# Reading a minibinder's interface with a TnpB family protein

A phenylalanine on a loop, followed closely by three lysines, marks this site on an RNA-guided endonuclease of the TnpB family from Clostridioides. Alongside the loop lies a helical surface where hydrophobic side chains mingle with charged ones, mostly positive.

Target sequence: MVVVEKAYKFRMYPNKKQQELINKTFGCCRFVYNKYLAKRIDFYKNDKETFTYKQCSSDLTNLKKELKWLKEPDKFSLQNALKDLENAYEKFFKEKAGFPNFKSKKINRFSYKTNFTNGNIMYCGQHIKLPKLGMVKIRDKQVPKGRILNATIS

Starting minibinder, 93 residues: MDYEEILEELLRRLGLEGVEEEVKNVENLSKEEQRKLVKRLQDFAKKYENVEDVEKFLIEKMGVTDPDDISYVSARHAGLRLAGHLIEEKLAQ

The two are predicted to dock like this:
Amino acid sequence: MVVVEKAYKFRMYPNKKQQELINKTFGCCRFVYNKYLAKRIDFYKNDKETFTYKQCSSDLTNLKKELKWLKEPDKFSLQNALKDLENAYEKFFKEKAGFPNFKSKKINRFSYKTNFTNGNIMYCGQHIKLPKLGMVKIRDKQVPKGRILNATIS
Amino acid sequence: MDYEEILEELLRRLGLEGVEEEVKNVENLSKEEQRKLVKRLQDFAKKYENVEDVEKFLIEKMGVTDPDDISYVSARHAGLRLAGHLIEEKLAQ
């Protein structure tokens, strides 16, 4: 059996509270990415060892206890930021690429990714349900087929 | 003050003014110039060896309060520390 993945793009019309949370989620993802990029660099310097995705994720759990504003975003968005970091780190060291780009709040085209679990993402015609955002108004041009695996908000 | 200005001021206070441009153009530097660049980066690293030390400097000495600025600037500085390490390794070959 062949599994086929297809991407659908919808224009969103978030209300004011939804837009505020989206912007906060962008900021939290930038913060998490930059924080753990720096930590991974320091570990590499000291021991020639990789501070792994699992170690970053565990450390983030503790950091959320100190910085409660990190609990407001969709948790998958932060986990996916750490996975993006893992990929960028491998590219830098494995492929001799330039140093990974840090995340700047001046970047106008930021996005975050979330994952489907237990009905947290649902297409509802004129709305799409997204984690922490609830029902976000959309313009519907195409009905998604199959299971929703994830969503990228930008 | 935006984070690029914060980074420039951090680097100036640390004796690292112009270091980002030198690192970008390292292949155009002589080996002696590269050794001097590495030494400048190492002299500071003796005091500020990790991200937390740089974060404290930004907060306590420069009065930076925005977590977004702190995380961005400290990460950029960590990148320069790594670049210095990699240049040093290449010179030792």

The starting binder laid helix 5 against that phenylalanine, Phe102, and the target's Phe31, Ala38 and Ile41. All structures and binding effects here were computed rather than measured, so they may be mistaken. Each mutant was built from the running best, initially this design, and mutations always refer to the binder.

## Mutant 1

Ser71→Gln and Arg81→Val yielded a binder predicted to grip the target less firmly than the running best. Ser71 had rested against the target's Phe31, and Arg81 had formed a salt bridge with its Asp42. Valine cannot replace that charge, and glutamine may have been too long, but the mutant had no reliable pose in which to check either idea.

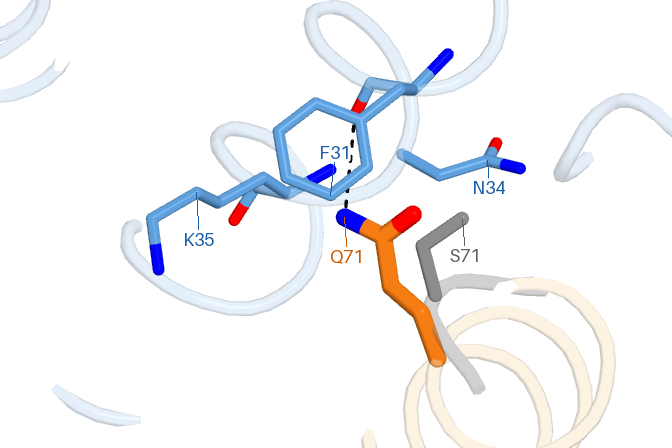
Ser71→Gln beside the target's Phe31, Asn34 and Lys35, with the old side chain gray, the new one orange and target residues blue. In every panel, a dashed line is a polar contact in that particular model; the text counts only contacts that most of the models share.

## Mutant 2

With Tyr72→Phe and Ala75→Met, the binder was expected to bind less tightly. Tyr72 had lain along target residues Phe102 to Ser104, while Ala75 sat against Asn34 and Phe102. The mutant could not be placed with confidence, perhaps because methionine overfilled the alanine's space, although the missing tyrosine hydroxyl could also have mattered.

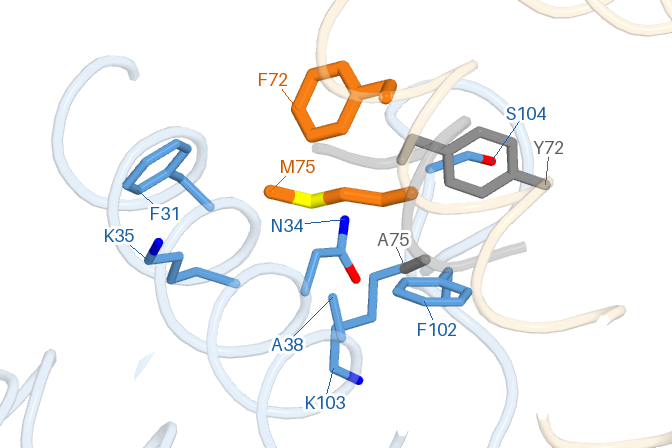
Tyr72→Phe and Ala75→Met near the target's Asn34, Phe102, Lys103 and Ser104.

## Mutant 3

Computation gave weaker binding for Tyr3→Glu, Arg76→Ile and His85→Trp. In helix 1, Tyr3 had hydrogen-bonded to the target's Ser104 and leaned on its Lys106. Arg76 had touched the target's Phe102, whereas His85 had no steady partner. The new arrangement was uncertain, leaving the cause unresolved.

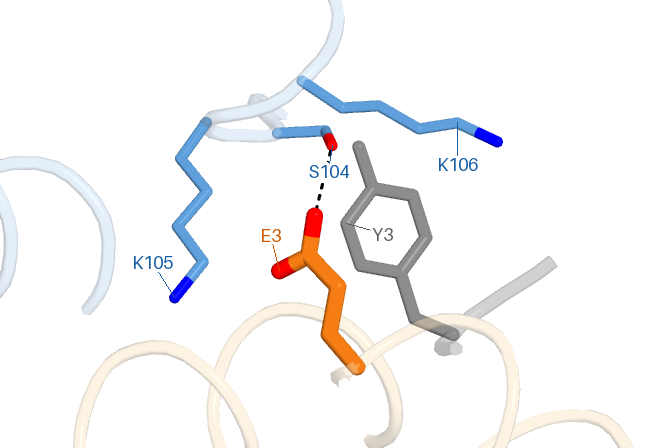
Tyr3→Glu beside the target's Ser104, Lys105 and Lys106.

## Mutant 4

Val51→Arg and Ala75→Thr lowered the predicted affinity. Val51, in helix 4, had nestled against the target's Ala38 and Lys39. No dependable pose emerged, but that lysine may have repelled arginine, and branched threonine may have crowded the target's Asn34 and Phe102.

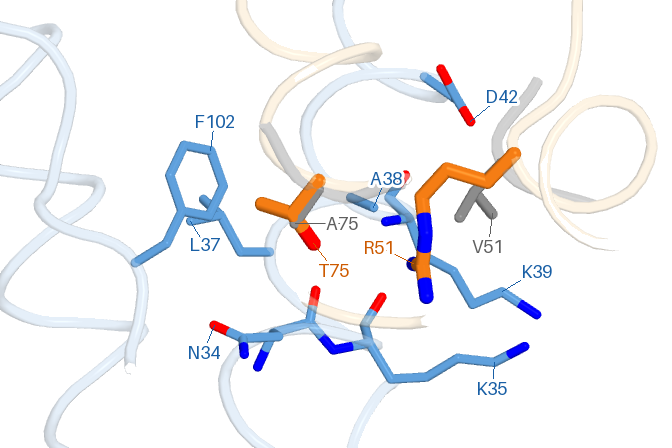
Val51→Arg and Ala75→Thr, laid onto the earlier pose, with the target's Asn34, Ala38, Lys39 and Phe102.

## Mutant 5

Val51→Trp, Asp68→Ala and Ala78→Ser gave a binder with a looser predicted grip. Its placement was unclear, and each change was a plausible cause. Alanine removed the charge that had paired with the target's Arg30, tryptophan added bulk near its Lys39, and serine brought a hydroxyl to a nonpolar contact with its Ala38 and Ile41.

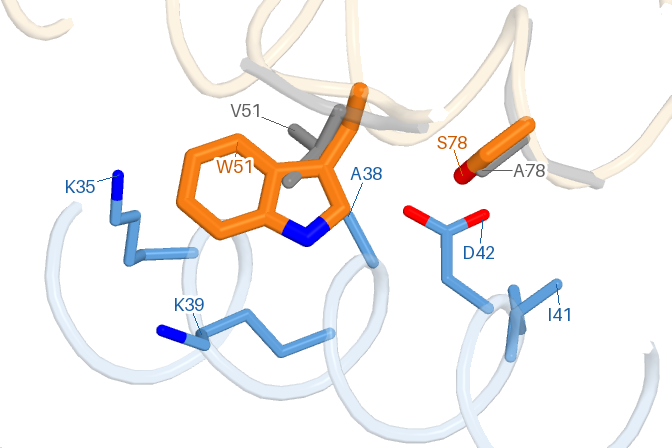
Val51→Trp and Ala78→Ser, laid onto the earlier pose, with the target's Ala38, Lys39 and Ile41.

## Mutant 6

With Glu49→Trp, Asp68→Arg and Gly79→Ile, binding was expected to weaken. Glu49 had only grazed the target's Asp42 and Lys45, and Gly79 its Ile41, Phe99 and Phe102. The mutant lacked a trustworthy pose. Reversing the charge opposite the target's Arg30 probably hurt, though the added bulk could have too.

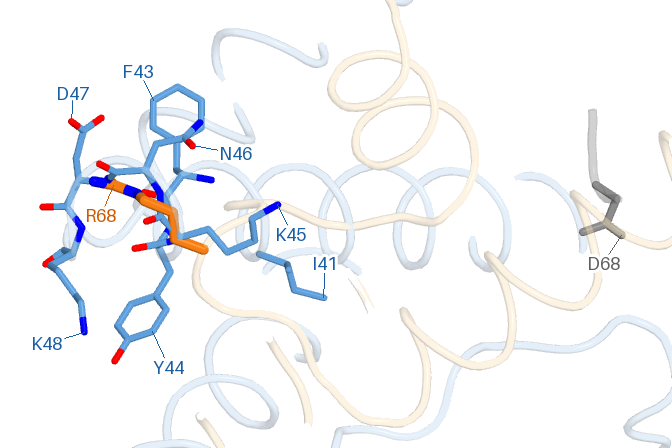
Asp68→Arg, laid onto the earlier pose, with target residues including Ile41, Tyr44 and Lys45.

## Mutant 7

The computed result for Tyr3→Val, Val51→His and His85→Met was much tighter binding. His51 kept valine's contacts with the target's Ala38 and Lys39 and its backbone hydrogen bond to Asp42, while adding packing and a second hydrogen bond to that aspartate. Flexible Met85 settled against the target's Tyr44 and Lys45, where histidine had found no steady hold.

Val3 still touched the target's Lys106 but lost the bond to Ser104, and the binder's Glu52 lost its salt bridge to target Lys39. The gains at 51 and 85 plausibly outweighed these losses, though neither was tested alone. This mutant became the running best.

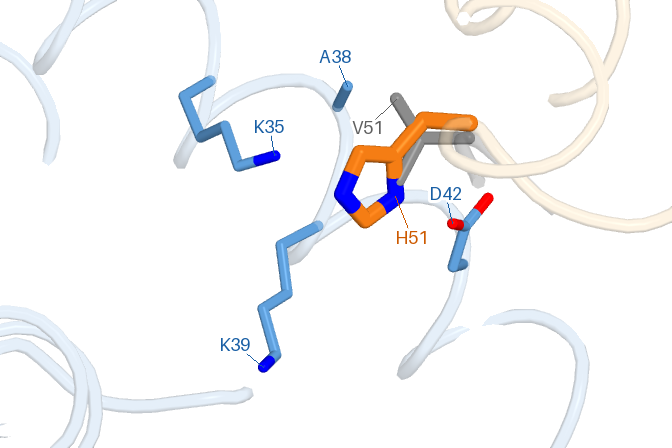
Val51→His among the target's Lys35, Ala38, Lys39 and Asp42.

## Mutant 8

Ala45→Asp and Glu49→Pro raised the modelled affinity. Both original residues had merely brushed the target. Now Asp45, in helix 3, formed a salt bridge with the target's Lys45, while the Pro49 backbone and neighboring Asn50 hydrogen-bonded to its Asn46. Proline may have steadied this binder loop. Although the binder's Glu52 now lay near the like-charged target Asp42, both mutations were carried forward.

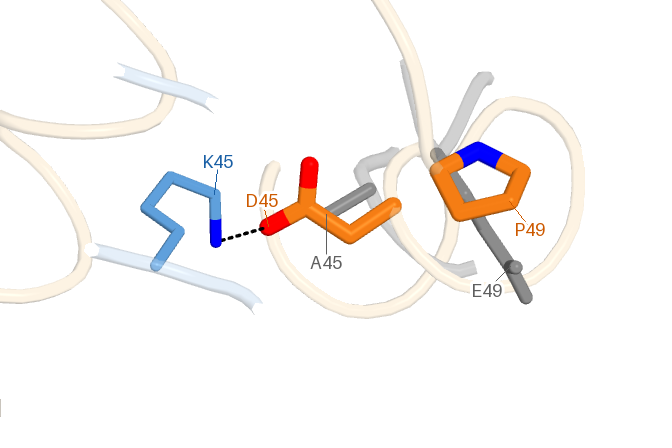
Ala45→Asp and Glu49→Pro with the target's Lys45.

## Mutant 9

Ala75→Ser, Arg76→Trp and Arg81→Gln produced a binder predicted to hold on far less firmly. Ser75 added a hydrogen bond to the backbone of the target's Asn34, and Trp76 reached its Phe99 as well as Phe102. Gln81, however, gave up the salt bridge to the target's Asp42 and scarcely reached Lys45. That loss may have outweighed the added contacts.

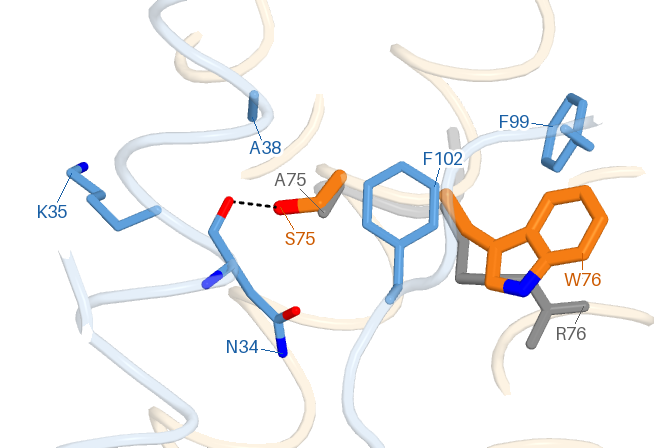
Ala75→Ser and Arg76→Trp near the target's Asn34, Phe99 and Phe102.

## Mutant 10

With Glu52→Leu and Glu55→Ala, the binder was expected to bind far less tightly. These helix 4 changes removed a possible repulsion from the target's Asp42, but also Glu55's salt bridge to its Lys35. No convincing pose remained, suggesting that negative charge here was useful overall.

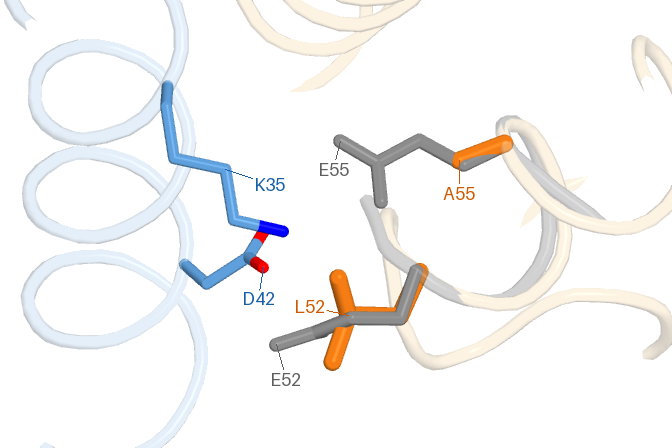
Glu52→Leu and Glu55→Ala, laid onto the earlier pose, with the target's Lys35 and Asp42.

## Mutant 11

For Glu4→Phe, His51→Tyr and Ala78→Leu, computed binding was much weaker. Glu4 had only skimmed the target's Lys106, so the other two were likelier causes, although the pose was unresolved. Tyrosine may not have reproduced histidine's bond to the target's Asp42, and leucine may have crowded its Ala38 and Ile41.

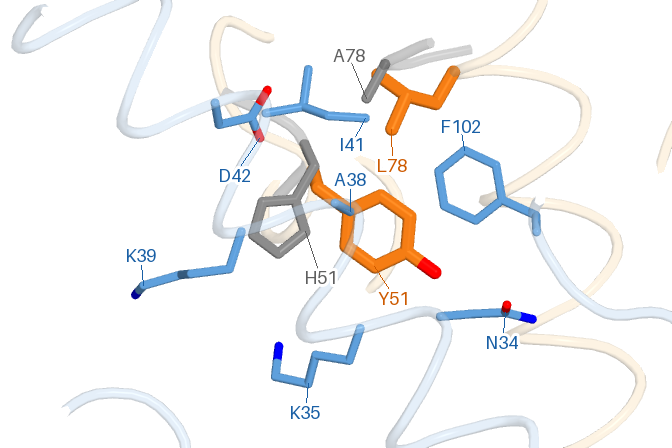
His51→Tyr and Ala78→Leu near the target's Ala38, Lys39, Ile41 and Asp42.

## Mutant 12

Thr65→Tyr and Arg76→Tyr reduced the predicted affinity. Binder loop position 65 made no lasting contact before or after. Tyr76 touched the target's Phe99 in addition to Phe102, but Pro49 lost its bond to target Asn46, and Asp2 its packing against target Lys106. The extra aromatic contact apparently did not compensate.

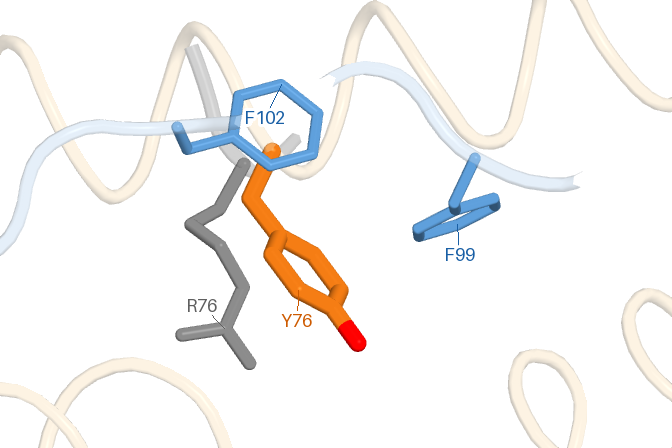
Arg76→Tyr beside the target's Phe99 and Phe102.

## Mutant 13

Asp45→Pro, Asp69→Glu and Ser71→Asn yielded a far looser predicted grip. Proline removed the charge paired with the target's Lys45 and may have distorted helix 3. The other mutations enlarged side chains that had met the target's Lys105 and Phe31. With no reliable structure, their shares remained unknown.

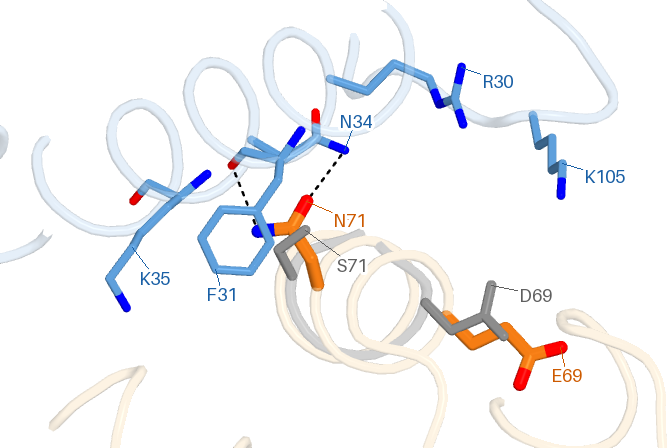
Asp69→Glu and Ser71→Asn near the target's Arg30, Phe31 and Lys105.

## Mutant 14

With Asp68→Glu and Ser71→Ala, the binder was expected to bind more tightly. The longer glutamate kept the salt bridge to the target's Arg30 while lying against both Arg30 and Lys105. Ala71 retained contact with the target's Phe31 and added Lys35, suggesting that a small nonpolar group suited this spot. The binder's Val23 and Leu80 also reached target Phe99, while Asp2 lost its packing against target Lys106. Both mutations entered the running best.

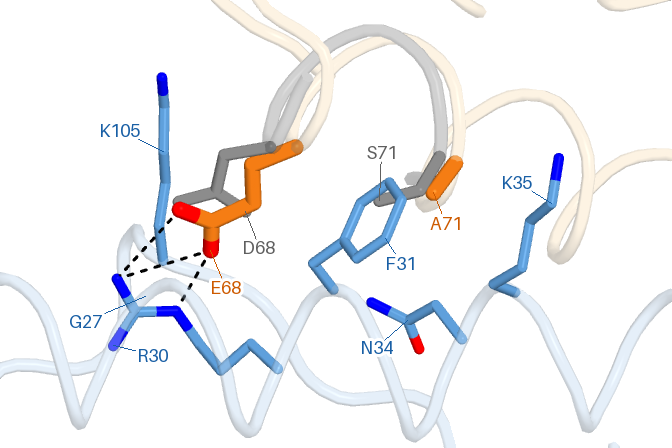
Asp68→Glu and Ser71→Ala near the target's Arg30, Phe31, Lys35 and Lys105.

## Mutant 15

Computation gave much weaker binding for Arg76→Pro and Glu89→Asp. Pro76 still touched the target's Phe102, while the shorter Asp89 lost a faint contact with its Tyr44. The binder's Pro49, Ala71 and Met85 each lost a contact too. Proline lacks a backbone amide hydrogen, so it may have bent helix 5 and disturbed the wider interface.

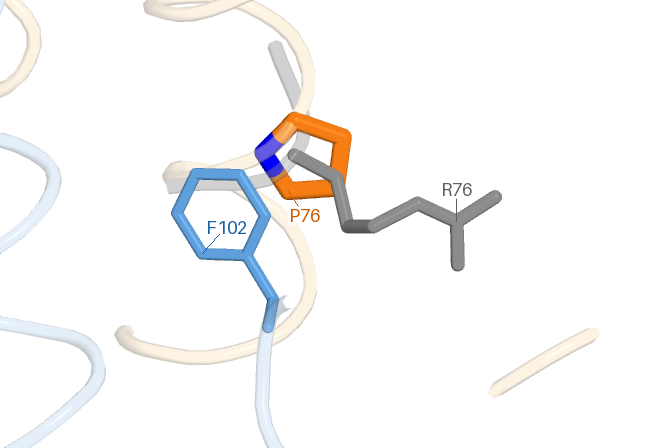
Arg76→Pro beside the target's Phe102.

## Mutant 16

Asp2→Gln, Glu52→Arg and Arg76→Leu sharply lowered the modelled affinity. Gln2 lost the salt bridge to the target's Lys106, and Val3 lost hold of the same lysine. Arg52 exchanged one like-charged target neighbor, Asp42, for another, Lys39. Leu76 added contact with the target's Phe99, apparently too little to offset the other changes.

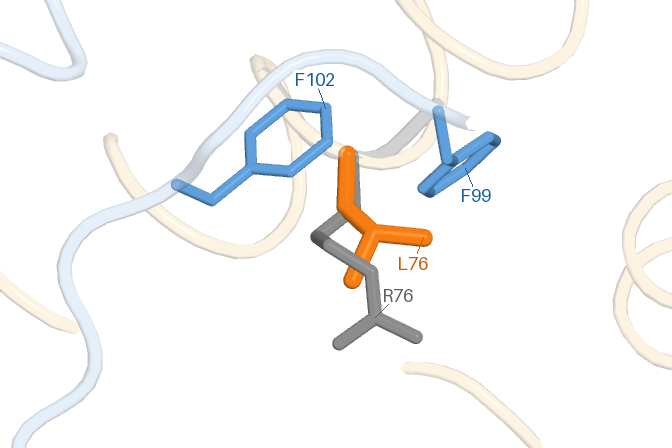
Arg76→Leu beside the target's Phe99 and Phe102.

## Mutant 17

Asn50→Asp and Asp66→Pro made a binder predicted to grip much less firmly. Asn50's hydrogen bond to the target's Asn46 gave way to a negative charge near its Asp42, and Pro66 abandoned the salt bridge to target Lys105. Either loop mutation could account for the decline.

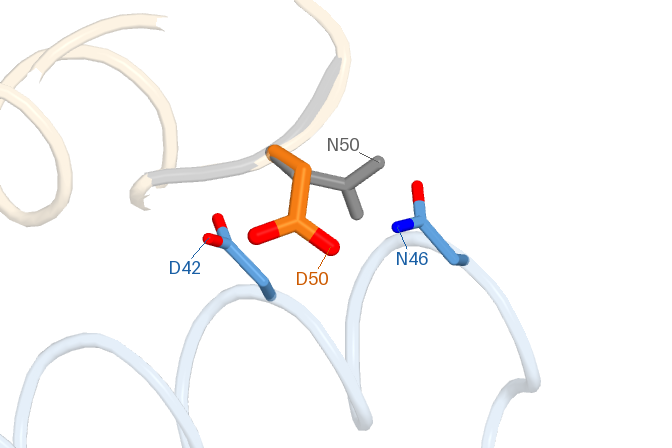
Asn50→Asp near the target's Asp42 and Asn46.

## What this target wants

The best design overall was mutant 14, predicted to bind far more tightly than the start. It carried Tyr3→Val, Ala45→Asp, Glu49→Pro, Val51→His, Asp68→Glu, Ser71→Ala and His85→Met.

Final sequence: MDVEEILEELLRRLGLEGVEEEVKNVENLSKEEQRKLVKRLQDFDKKYPNHEDVEKFLIEKMGVTDPEDIAYVSARHAGLRLAGMLIEEKLAQ

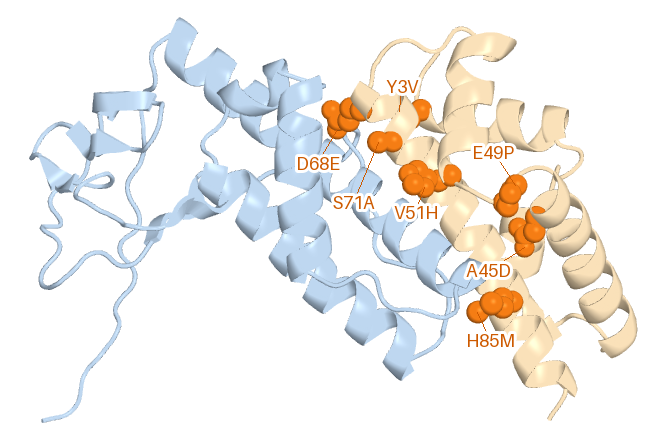
The final complex, with the target pale blue, the binder pale orange and side chains that differ from the start as orange spheres.

Because mutations always came in groups, preferences at single positions remain inferences. The predictions favored an unbroken helix 5, with small alanines at 71, 75 and 78 and larger packing groups at Pro67, Tyr72, Leu82 and Met85. Around it, they favored acidic binder residues at 2, 45, 55, 66, 68 and 69, facing the target's lysines and Arg30. The target's Asp42 was best served by the binder's His51 and Arg81, and its Asn46 by Pro49 and neutral Asn50.

The predictions argued against enlarging those alanines, putting proline in place of helical residues, removing charges from most salt bridges, or adding an acid at 50. They also favored keeping Arg76, since every mutant that replaced it fared worse, even when the new side chain reached more of the target's aromatic surface.